Biochemist: This site on a bacterial toxin mixes glutamates and arginines with a few greasy side chains. How does an antibody cover it without burying an unpaired charge?

The target is: MRNKRIEFNTEKNDWLKKERGISFEEVIRAIESEAGLLDDVQHSLHKHQHVFVINMRGYAYNVPYVEDEEKIFLKTAYPSRKAKKIYKLK

The starting Fv is: VH: EVQLVQSGAEVKKPGSSVKVSCKASGYTFTRSIMNWVRQAPGQGLEWMGEILLKSGITFYAQKFQGRVTITADKSTSTAYMELSSLRSEDTAVYYCARIDTADPNPRHLDYWGQGTTVTVSS VL: DIQMTQSPSSLSASVGDRVTITCRISENAYNYLAWYQQKPGKAPKLLIYAADNLEDGVPSRFSGSGSGTDFTLTISSLQPEDFATYYCQHMPYSTLTFGQGTKLEIK

A model of the two together, with the target as the first chain:
């Protein structure tokens, strides 16, 4: 049984580090943890896009991604006030 | 009781490779991230890399990228670190150390192996 | 590049003294800072995680404080068994980084 590799755009990752103080590596670590992955939902408008909902630093983040047979590609990560309320992170 | 037991000391020639094992017991192996840290004689701690044991994803320190390979065998609860193209400056004690993934932001090394001395004779 | 600097690099102190070791980090580490003790010939041992949480089995004379860029390890009453080297550790993103160490010698 083979786990899919996780990929992302390195320039976007640099942007996330600079502009939001987060990184895709941190996202991957949250997904690995038992309590860090809150949900995995299909995007309502983009059928082949999914969203990880994660807990990072006590905040909820949405992480849109796409997936094929071999890999998961992370598109971005942003904080979500709605998700924080839904998953009761306060 | 959590234990990390490492393979025995090794003496190697320059240019060769070494593979150190770390057998975990007393917890669910895949509920962890296994890290490798080395320490040259009289020097500080130097992180080499890690494997996220649930997913199999690895991250390596830039200094070791291309020379280090970290793997695991889930069926034996054993992690491995292989360092290639050995030089005398690779003489060090090599530790495995775990991060418990029960924490949503797991970032500290709560249990350490006993260390494996690797000597590279010039 | 993240700079981590421990101060002092070494010190000597007497049994019963209060000892303070600092760790300064060139970026905001929030509370993601751990402290380790290493005795000669032994693996490091976790003392403090998340800046101020005492690991189970660690004596209460050890405490941690700080957030952001400045962190402190305090030993409130130094004991002979506290002779060791102490390391701070931060893990930004996926890169785990140690301070250079502080060697504590008992007079």
């Amino acid at each position: 049984m083979r786990n899919k590799r996780i990929e992302f755009n390195t320039e976007k990752n640099d942007w996330l580090k600079k502009e939001r103080g987060i990184s895709f590596e941190e996202v991957i670590r949250a997904i690995e943890s038992e309590a860090g992955l809150l949900d995995d939902v299909q995007h309502s408008l983009h059928k082949h896009q999914h969203v990880f909902v994660i807990n990072m630093r006590g905040y909820a983040y949405n992480v849109p991604y796409v997936e094929d047979e071999e890999k998961i590609f992370l598109k971005t990560a942003y904080p979500s006030r709605k998700a924080k309320k839904i998953y009761k992170l306060k | 009781e959590v234990q990390l037991v490492q393979s025995g000391a090794e003496v190697k020639k320059p240019g060769s490779s070494v593979k150190v094992s770390c057998k975990a017991s007393g917890y669910t192996f895949t509920r962890s991230i296994m890290n490798w840290v080395r320490q040259a004689p009289g020097q500080g701690l130097e992180w080499m890399g890690e494997i996220l044991l649930k997913s199999g994803i690895t991250f390596y320190a830039q200094k070791f990228q291309g020379r280090v390979t970290i793997t695991a065998d889930k069926s034996t609860s054993t992690a491995y670190m292989e360092l290639s193209s050995l030089r005398s400056e690779d003489t060090a004690v090599y530790y495995c150390a775990r991060i418990d993934t029960a924490d949503p932001n797991p970032r500290h090394l709560d249990y350490w192996g006993q260390g494996t001395t690797v000597t590279v004779s010039s | 590049d993240i700079q981590m600097t421990q101060s002092p690099s070494s010190l000597s102190a007497s049994v019963g003294d209060r000892v303070t070791i600092t760790c300064r980090i060139s970026e905001n580490a929030y509370n993601y800072l751990a402290w380790y003790q290493q005795k000669p010939g032994k693996a490091p041992k976790l003392l403090i995680y998340a800046a101020d949480n005492l690991e189970d089995g660690v004596p209460s004379r050890f405490s941690g404080s700080g957030s952001g860029t400045d962190f402190t390890l305090t030993i409130s009453s130094l004991q002979p068994e506290d002779f060791a080297t102490y390391y701070c550790q931060h893990m930004p993103y996926s890169t785990l980084t140690f301070g250079q160490g502080t060697k504590l010698e008992i007079k």

Structural biologist: At the outset, heavy Glu50 pairs with toxin Arg29, heavy Arg31 with toxin Glu34, and heavy Arg107 with toxin Glu26. All structures and binding effects here are computed, not measured. Numbering is sequential along each chain, and residues without a heavy or light label are the toxin's. Each candidate is compared with the working design, the best so far.

Biochemist: What would you anticipate for binding from heavy Leu53Tyr + light Ser94Trp?

Structural biologist: A large predicted decline. Heavy Leu53 had a backbone hydrogen bond to Glu32 and light Ser94 sat against Glu25; now no reliable complex emerges. Either ring may be too bulky.

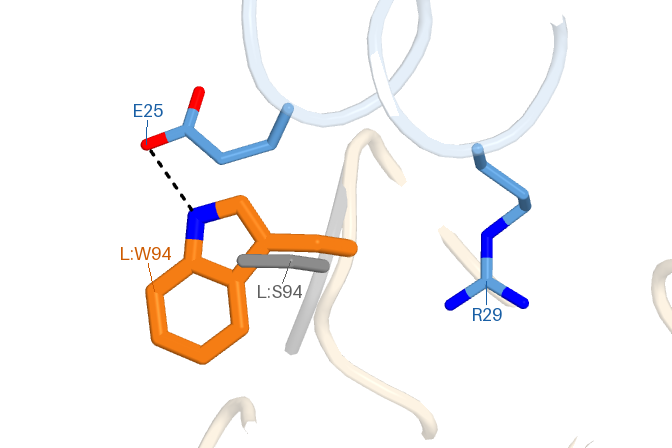
Light Ser94Trp near Glu25 and Arg29, with the old side chain gray, the new one orange and toxin residues blue. Only one of the repeated predictions is pictured each time, with dashes for its possible hydrogen bonds; only those that persist from model to model count as bonds in the text.

Biochemist: What does heavy Lys54Arg + heavy Asp103Gly do?

Structural biologist: Decline, predicted to be steep. Heavy Lys54 hydrogen-bonded to Glu32, while heavy Asp103 only grazed Ser33. The variant's placement is uncertain, though glycine may loosen its loop.

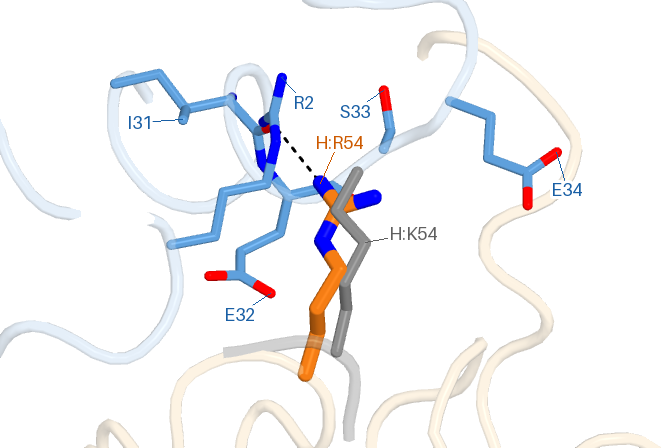
Heavy Lys54Arg near Ile31, Glu32 and Ser33.

Biochemist: Good or bad for binding: light Asn31Asp + light Pro92Leu?

Structural biologist: Good, as predicted, so this becomes the working design. Neither original residue touched the toxin consistently. Light Asp31 still doesn't, and light Leu92 merely brushes Glu26 and Arg57, so contacts leave the gain unexplained.

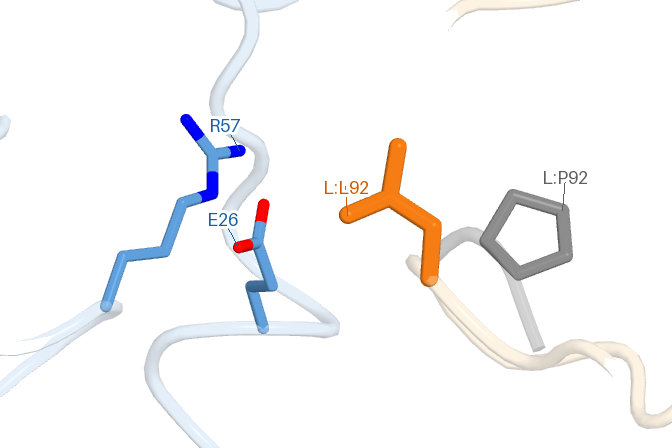
Light Pro92Leu near Glu26 and Arg57.

Biochemist: What would you expect from heavy Arg107Trp?

Structural biologist: A predicted decline. In the working design, the arginine lies against Arg29 despite their shared charge. Tryptophan makes no lasting contact, and heavy Pro106 leaves Ser33. Lost packing may outweigh the relieved repulsion in this setting.

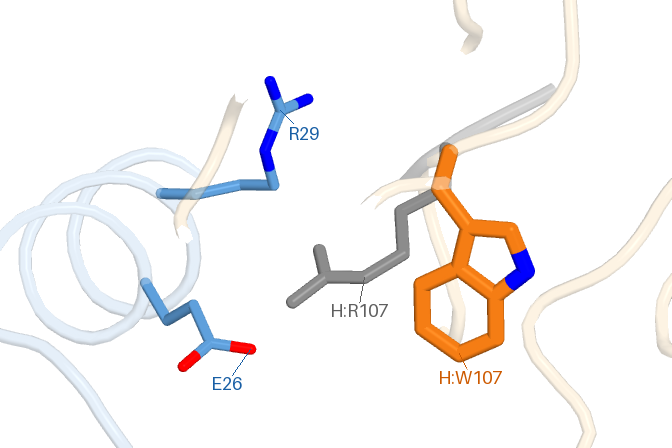
Heavy Arg107Trp near Glu26 and Arg29.

Biochemist: A verdict on heavy Ile33Gly + light Tyr30Arg?

Structural biologist: Decline, a large one in the prediction. Heavy Ile33 rested on Glu32 and light Tyr30 hydrogen-bonded to Arg57. No dependable arrangement remains, perhaps because glycine leaves a gap or the new arginine repels Arg57.

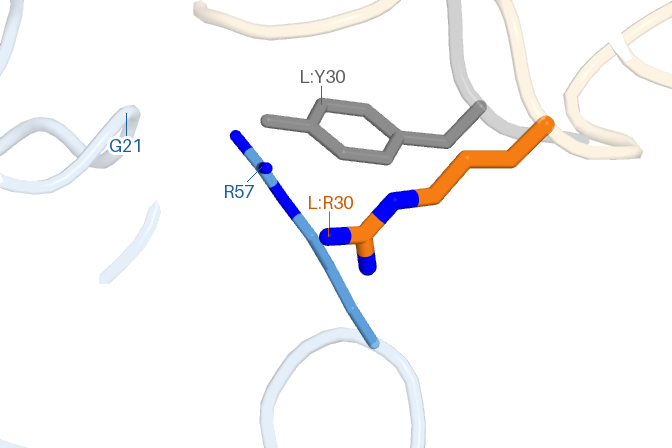
Light Tyr30Arg near Gly21 and Arg57.

Biochemist: Is heavy Leu53Ile + light Tyr32Gly good or bad?

Structural biologist: Bad, by a wide computed margin. Light Tyr32 lay against Arg57 and hydrogen-bonded to its backbone; glycine does neither. Heavy position 53 also loses its backbone bond to Glu32, so either mutation could be responsible.

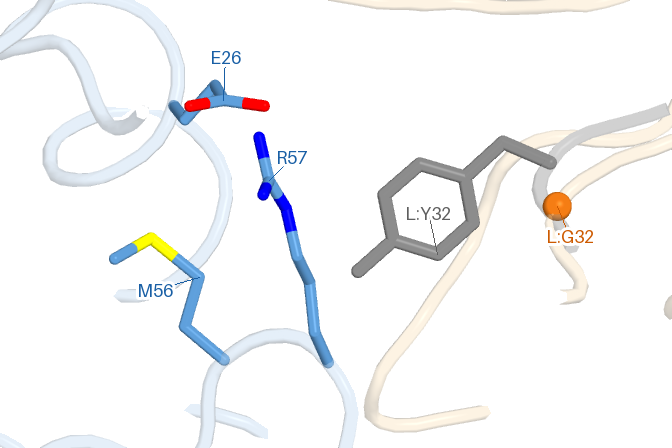
Light Tyr32Gly near Glu26, Met56 and Arg57.

Biochemist: What do you anticipate from heavy Ser32Tyr + heavy Ser55His + heavy Pro104Gln?

Structural biologist: A sharp predicted decline. Heavy Ser32 skimmed Glu32, heavy Ser55 hydrogen-bonded to it, and heavy Pro104 covered Ala35. The variant has no convincing placement; larger side chains may crowd this edge.

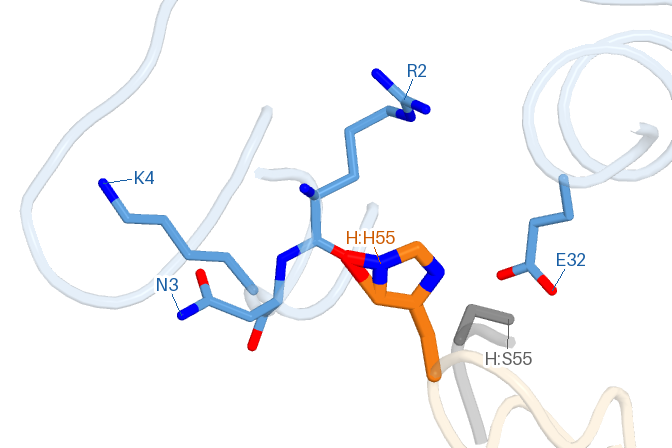
Heavy Ser55His near Arg2, Lys4 and Glu32.

Biochemist: Your word for heavy Lys54Arg + heavy Asp103Gly on the current working design?

Structural biologist: Decline, again large in the prediction. Here heavy Lys54 hydrogen-bonded to Ile31 and Glu32, and heavy Asp103 to Ser33 through its backbone. The complex becomes unreliable, and the two effects remain inseparable.

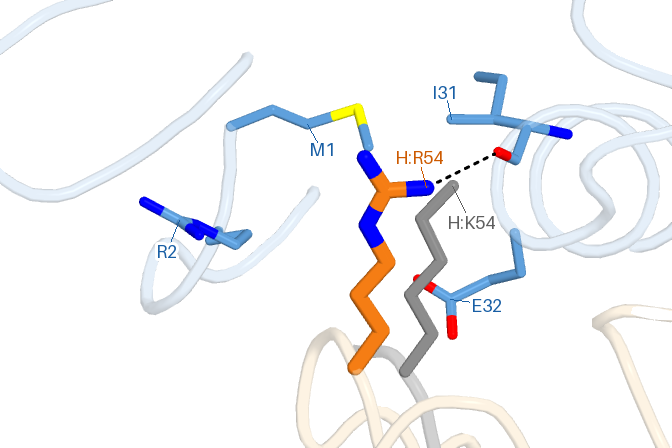
Heavy Lys54Arg near Met1, Ile31 and Glu32.

Biochemist: Good or bad: light Tyr32Arg?

Structural biologist: Bad, with much weaker predicted binding. Arginine still lies against Arg57, but gives up the tyrosine's hydrogen bond and brings two positive charges together. Repulsion is the likely cost.

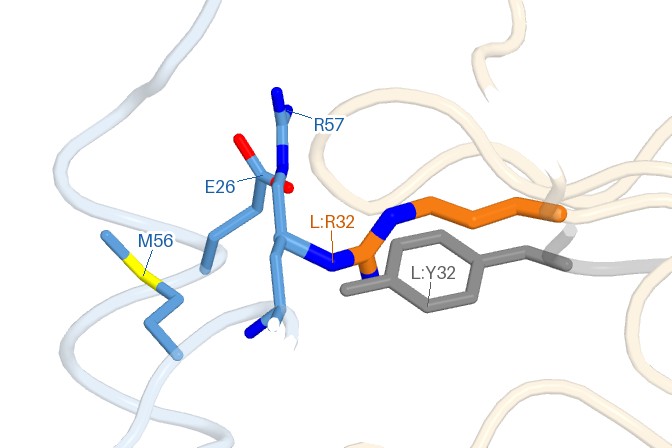
Light Tyr32Arg near Glu26, Met56 and Arg57.

Biochemist: What would heavy Pro106Leu + light Tyr30Asp + light Ser94Ala do?

Structural biologist: Improve predicted binding, and all three carry forward. Heavy Leu106 keeps proline's contacts with Arg29 and Ser33, and light Ala94 stays against Glu25. Light Asp30 gives up Arg57 and just grazes Tyr59. Heavy Leu52 and heavy Phe59 gain packing on Arg29, suggesting a resettled interface, though no single mutation can take credit.

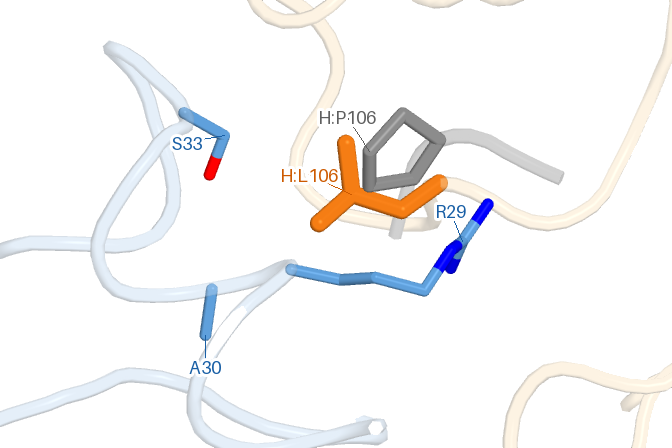
Heavy Pro106Leu near Arg29, Ala30 and Ser33.

Biochemist: Light Tyr32Met?

Structural biologist: Improvement, by prediction, and the working design keeps it. The tyrosine had by now lost regular contact with the toxin, whereas methionine settles against Arg57. A flexible, neutral chain plausibly supplies the packing glycine lacks without arginine's repulsion.

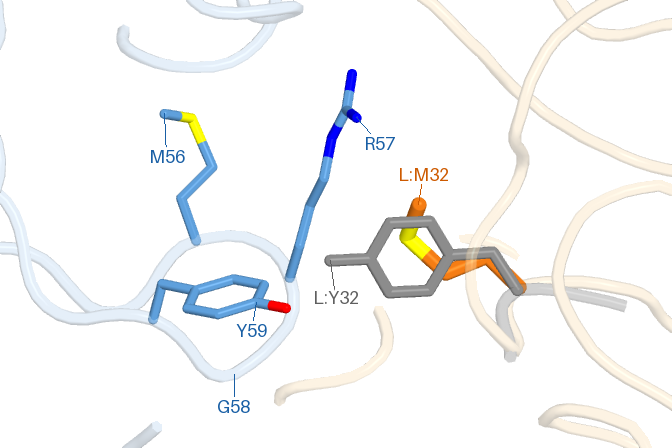
Light Tyr32Met near Met56, Arg57 and Tyr59.

Biochemist: Good or bad for binding: heavy Ala102Ser + light Tyr93Leu?

Structural biologist: Bad, and the predicted loss is large. Light Tyr93 spread across Lys17, Gly21, Ile22 and Ser23, with a backbone hydrogen bond to Glu26; leucine retains only Ile22. Heavy position 102 brushes Glu34 and Ala35 either way, although heavy Thr101 loses a bond to Glu34. I suspect the missing ring, but it isn't isolated.

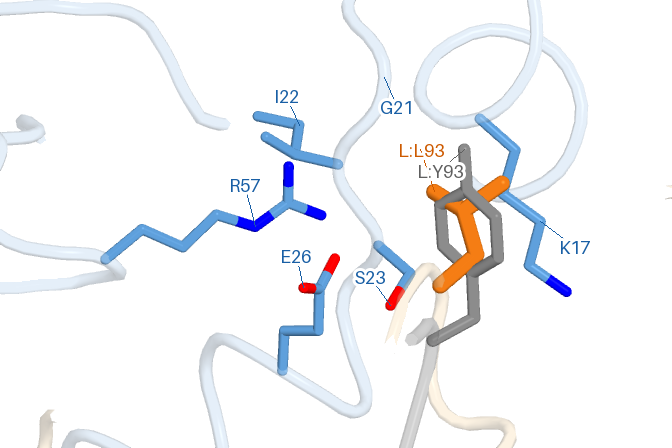
Light Tyr93Leu near Lys17, Gly21, Ile22 and Ser23.

Biochemist: What would you expect of heavy Leu52Arg + light Leu92Tyr?

Structural biologist: A major predicted decline. Heavy Leu52 nestled among Ile28, Arg29 and Glu32, while light Leu92 hardly reached Glu26 and Arg57. No trustworthy complex forms; a positive charge beside Arg29 is one plausible cause.

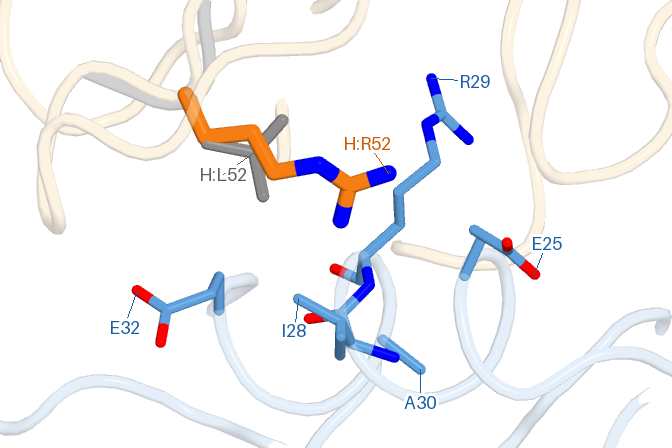
Heavy Leu52Arg, laid onto the earlier design's pose, near Ile28, Arg29 and Glu32.

Biochemist: A word for heavy Lys54Arg + heavy Arg107Trp?

Structural biologist: Improvement, as computed, and both join the working design. Heavy Lys54 rested on Met1 and Glu32, which arginine only skims. Heavy Arg107 sat near Arg29 and Arg57, now without its earlier packing, and tryptophan just brushes Arg57. Removing that charge may therefore cost less here. Both mutations appeared in losing candidates, so context evidently matters.

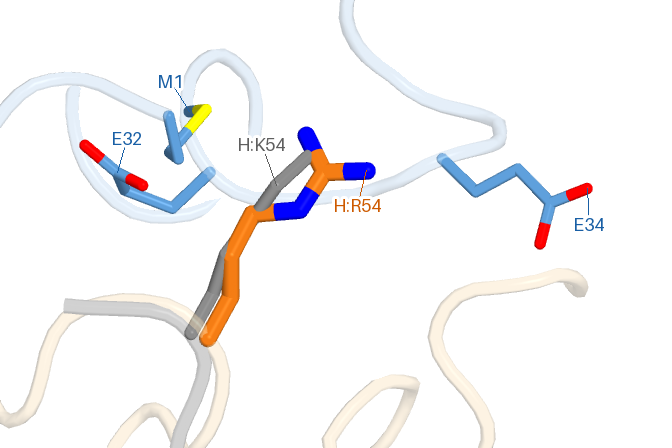
Heavy Lys54Arg near Met1, Glu32 and Glu34.

Biochemist: Is heavy Glu50Arg + heavy Phe59Ile good or bad?

Structural biologist: Bad, with a severe predicted drop. Heavy Glu50 formed the salt bridge to Arg29, and heavy Phe59 covered Glu25, Ile28 and Arg29. The variant finds no credible fit. Charge reversal probably turns attraction into repulsion, and the lost ring may contribute.

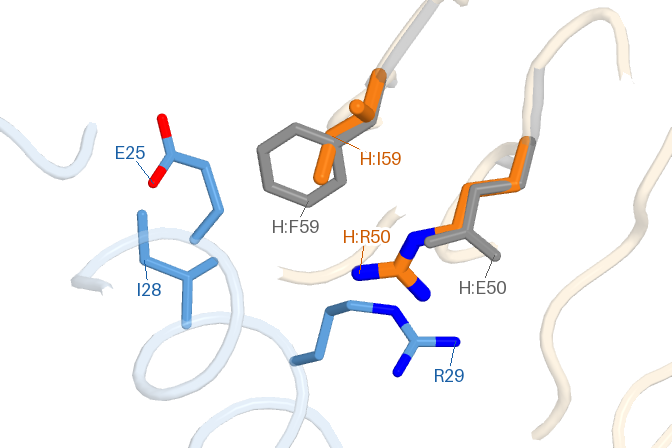
Heavy Glu50Arg + heavy Phe59Ile, laid onto the earlier design's pose, near Glu25, Ile28 and Arg29.

Biochemist: What do you anticipate from heavy Leu52Glu + heavy Leu106Asp + light Asp30Gly?

Structural biologist: A large predicted decline. Both leucines lay against Arg29, with heavy Leu52 also on Glu32 and heavy Leu106 on Ser33; light Asp30 only grazed Arg57 and Tyr59. The placement becomes uncertain. Acids might seem suited to Arg29, but burying them is costly, especially beside Glu32.

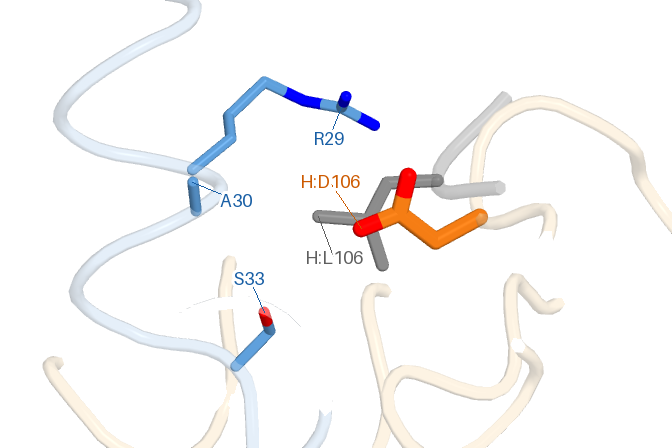
Heavy Leu106Asp, laid onto the earlier design's pose, near Arg29, Ala30 and Ser33.

Biochemist: A verdict on heavy Asp103Leu + light Leu92Phe?

Structural biologist: Decline, in the prediction. Heavy position 103 skims Ala35 before and after, and light Phe92 keeps a faint touch on Glu26 but loses Arg57. Such small changes don't explain the result.

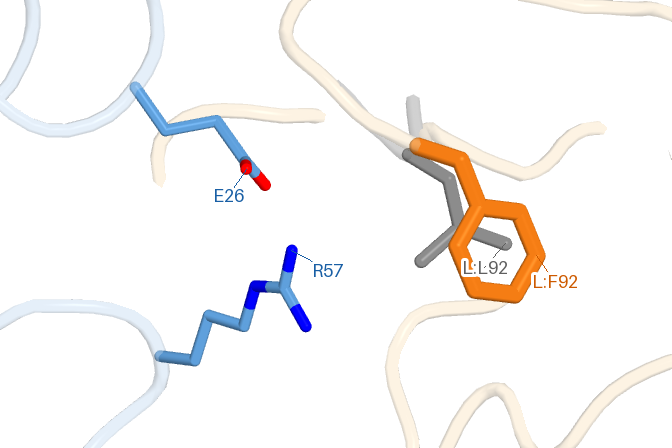
Light Leu92Phe near Glu26 and Arg57.

Biochemist: Which design comes out best overall?

Structural biologist: The one carrying heavy Lys54Arg + heavy Pro106Leu + heavy Arg107Trp + light Tyr30Asp + light Asn31Asp + light Tyr32Met + light Pro92Leu + light Ser94Ala. Its predicted binding is far better than the start's, with a confidently modelled interface in which light Asp31 now forms a salt bridge to Lys90.

Its sequence is: VH: EVQLVQSGAEVKKPGSSVKVSCKASGYTFTRSIMNWVRQAPGQGLEWMGEILLRSGITFYAQKFQGRVTITADKSTSTAYMELSSLRSEDTAVYYCARIDTADPNLWHLDYWGQGTTVTVSS VL: DIQMTQSPSSLSASVGDRVTITCRISENADDMLAWYQQKPGKAPKLLIYAADNLEDGVPSRFSGSGSGTDFTLTISSLQPEDFATYYCQHMLYATLTFGQGTKLEIK

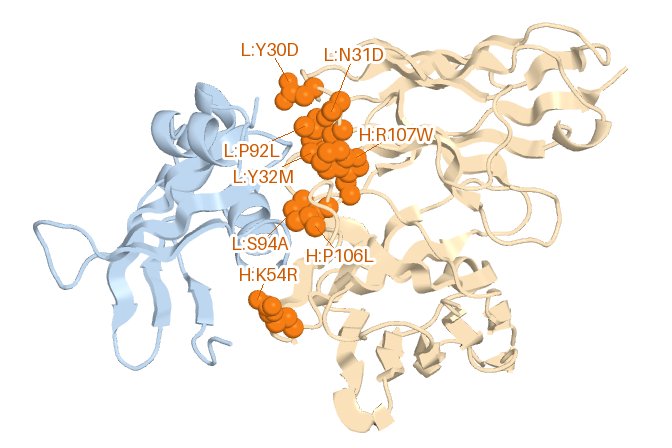
The final complex, toxin pale blue and antibody pale orange, with side chains that differ from the start as orange spheres.

Biochemist: So what does this target want from a binder?

Structural biologist: The predictions favor one acid, heavy Glu50, paired with Arg29 amid hydrophobic packing from heavy Leu52, heavy Phe59, heavy Leu106 and light Met91. They favor a broad aromatic at light 93 over the Gly21 to Ser23 loop, a flexible neutral chain at light 32 against Arg57, and small residues at light 94 and heavy 55. Around that core, heavy Arg31 and light Asp31 meet opposite charges, heavy Ile57 covers Ile28, and heavy Thr101 bonds backbone to backbone with Glu34 and Ala35.

They disfavor positive charge facing Arg29 or Arg57, charges replacing the packing leucines, and glycine in place of contacting side chains. Most of these preferences are inferred from combined mutations, and a mutation's predicted effect can depend on the design around it.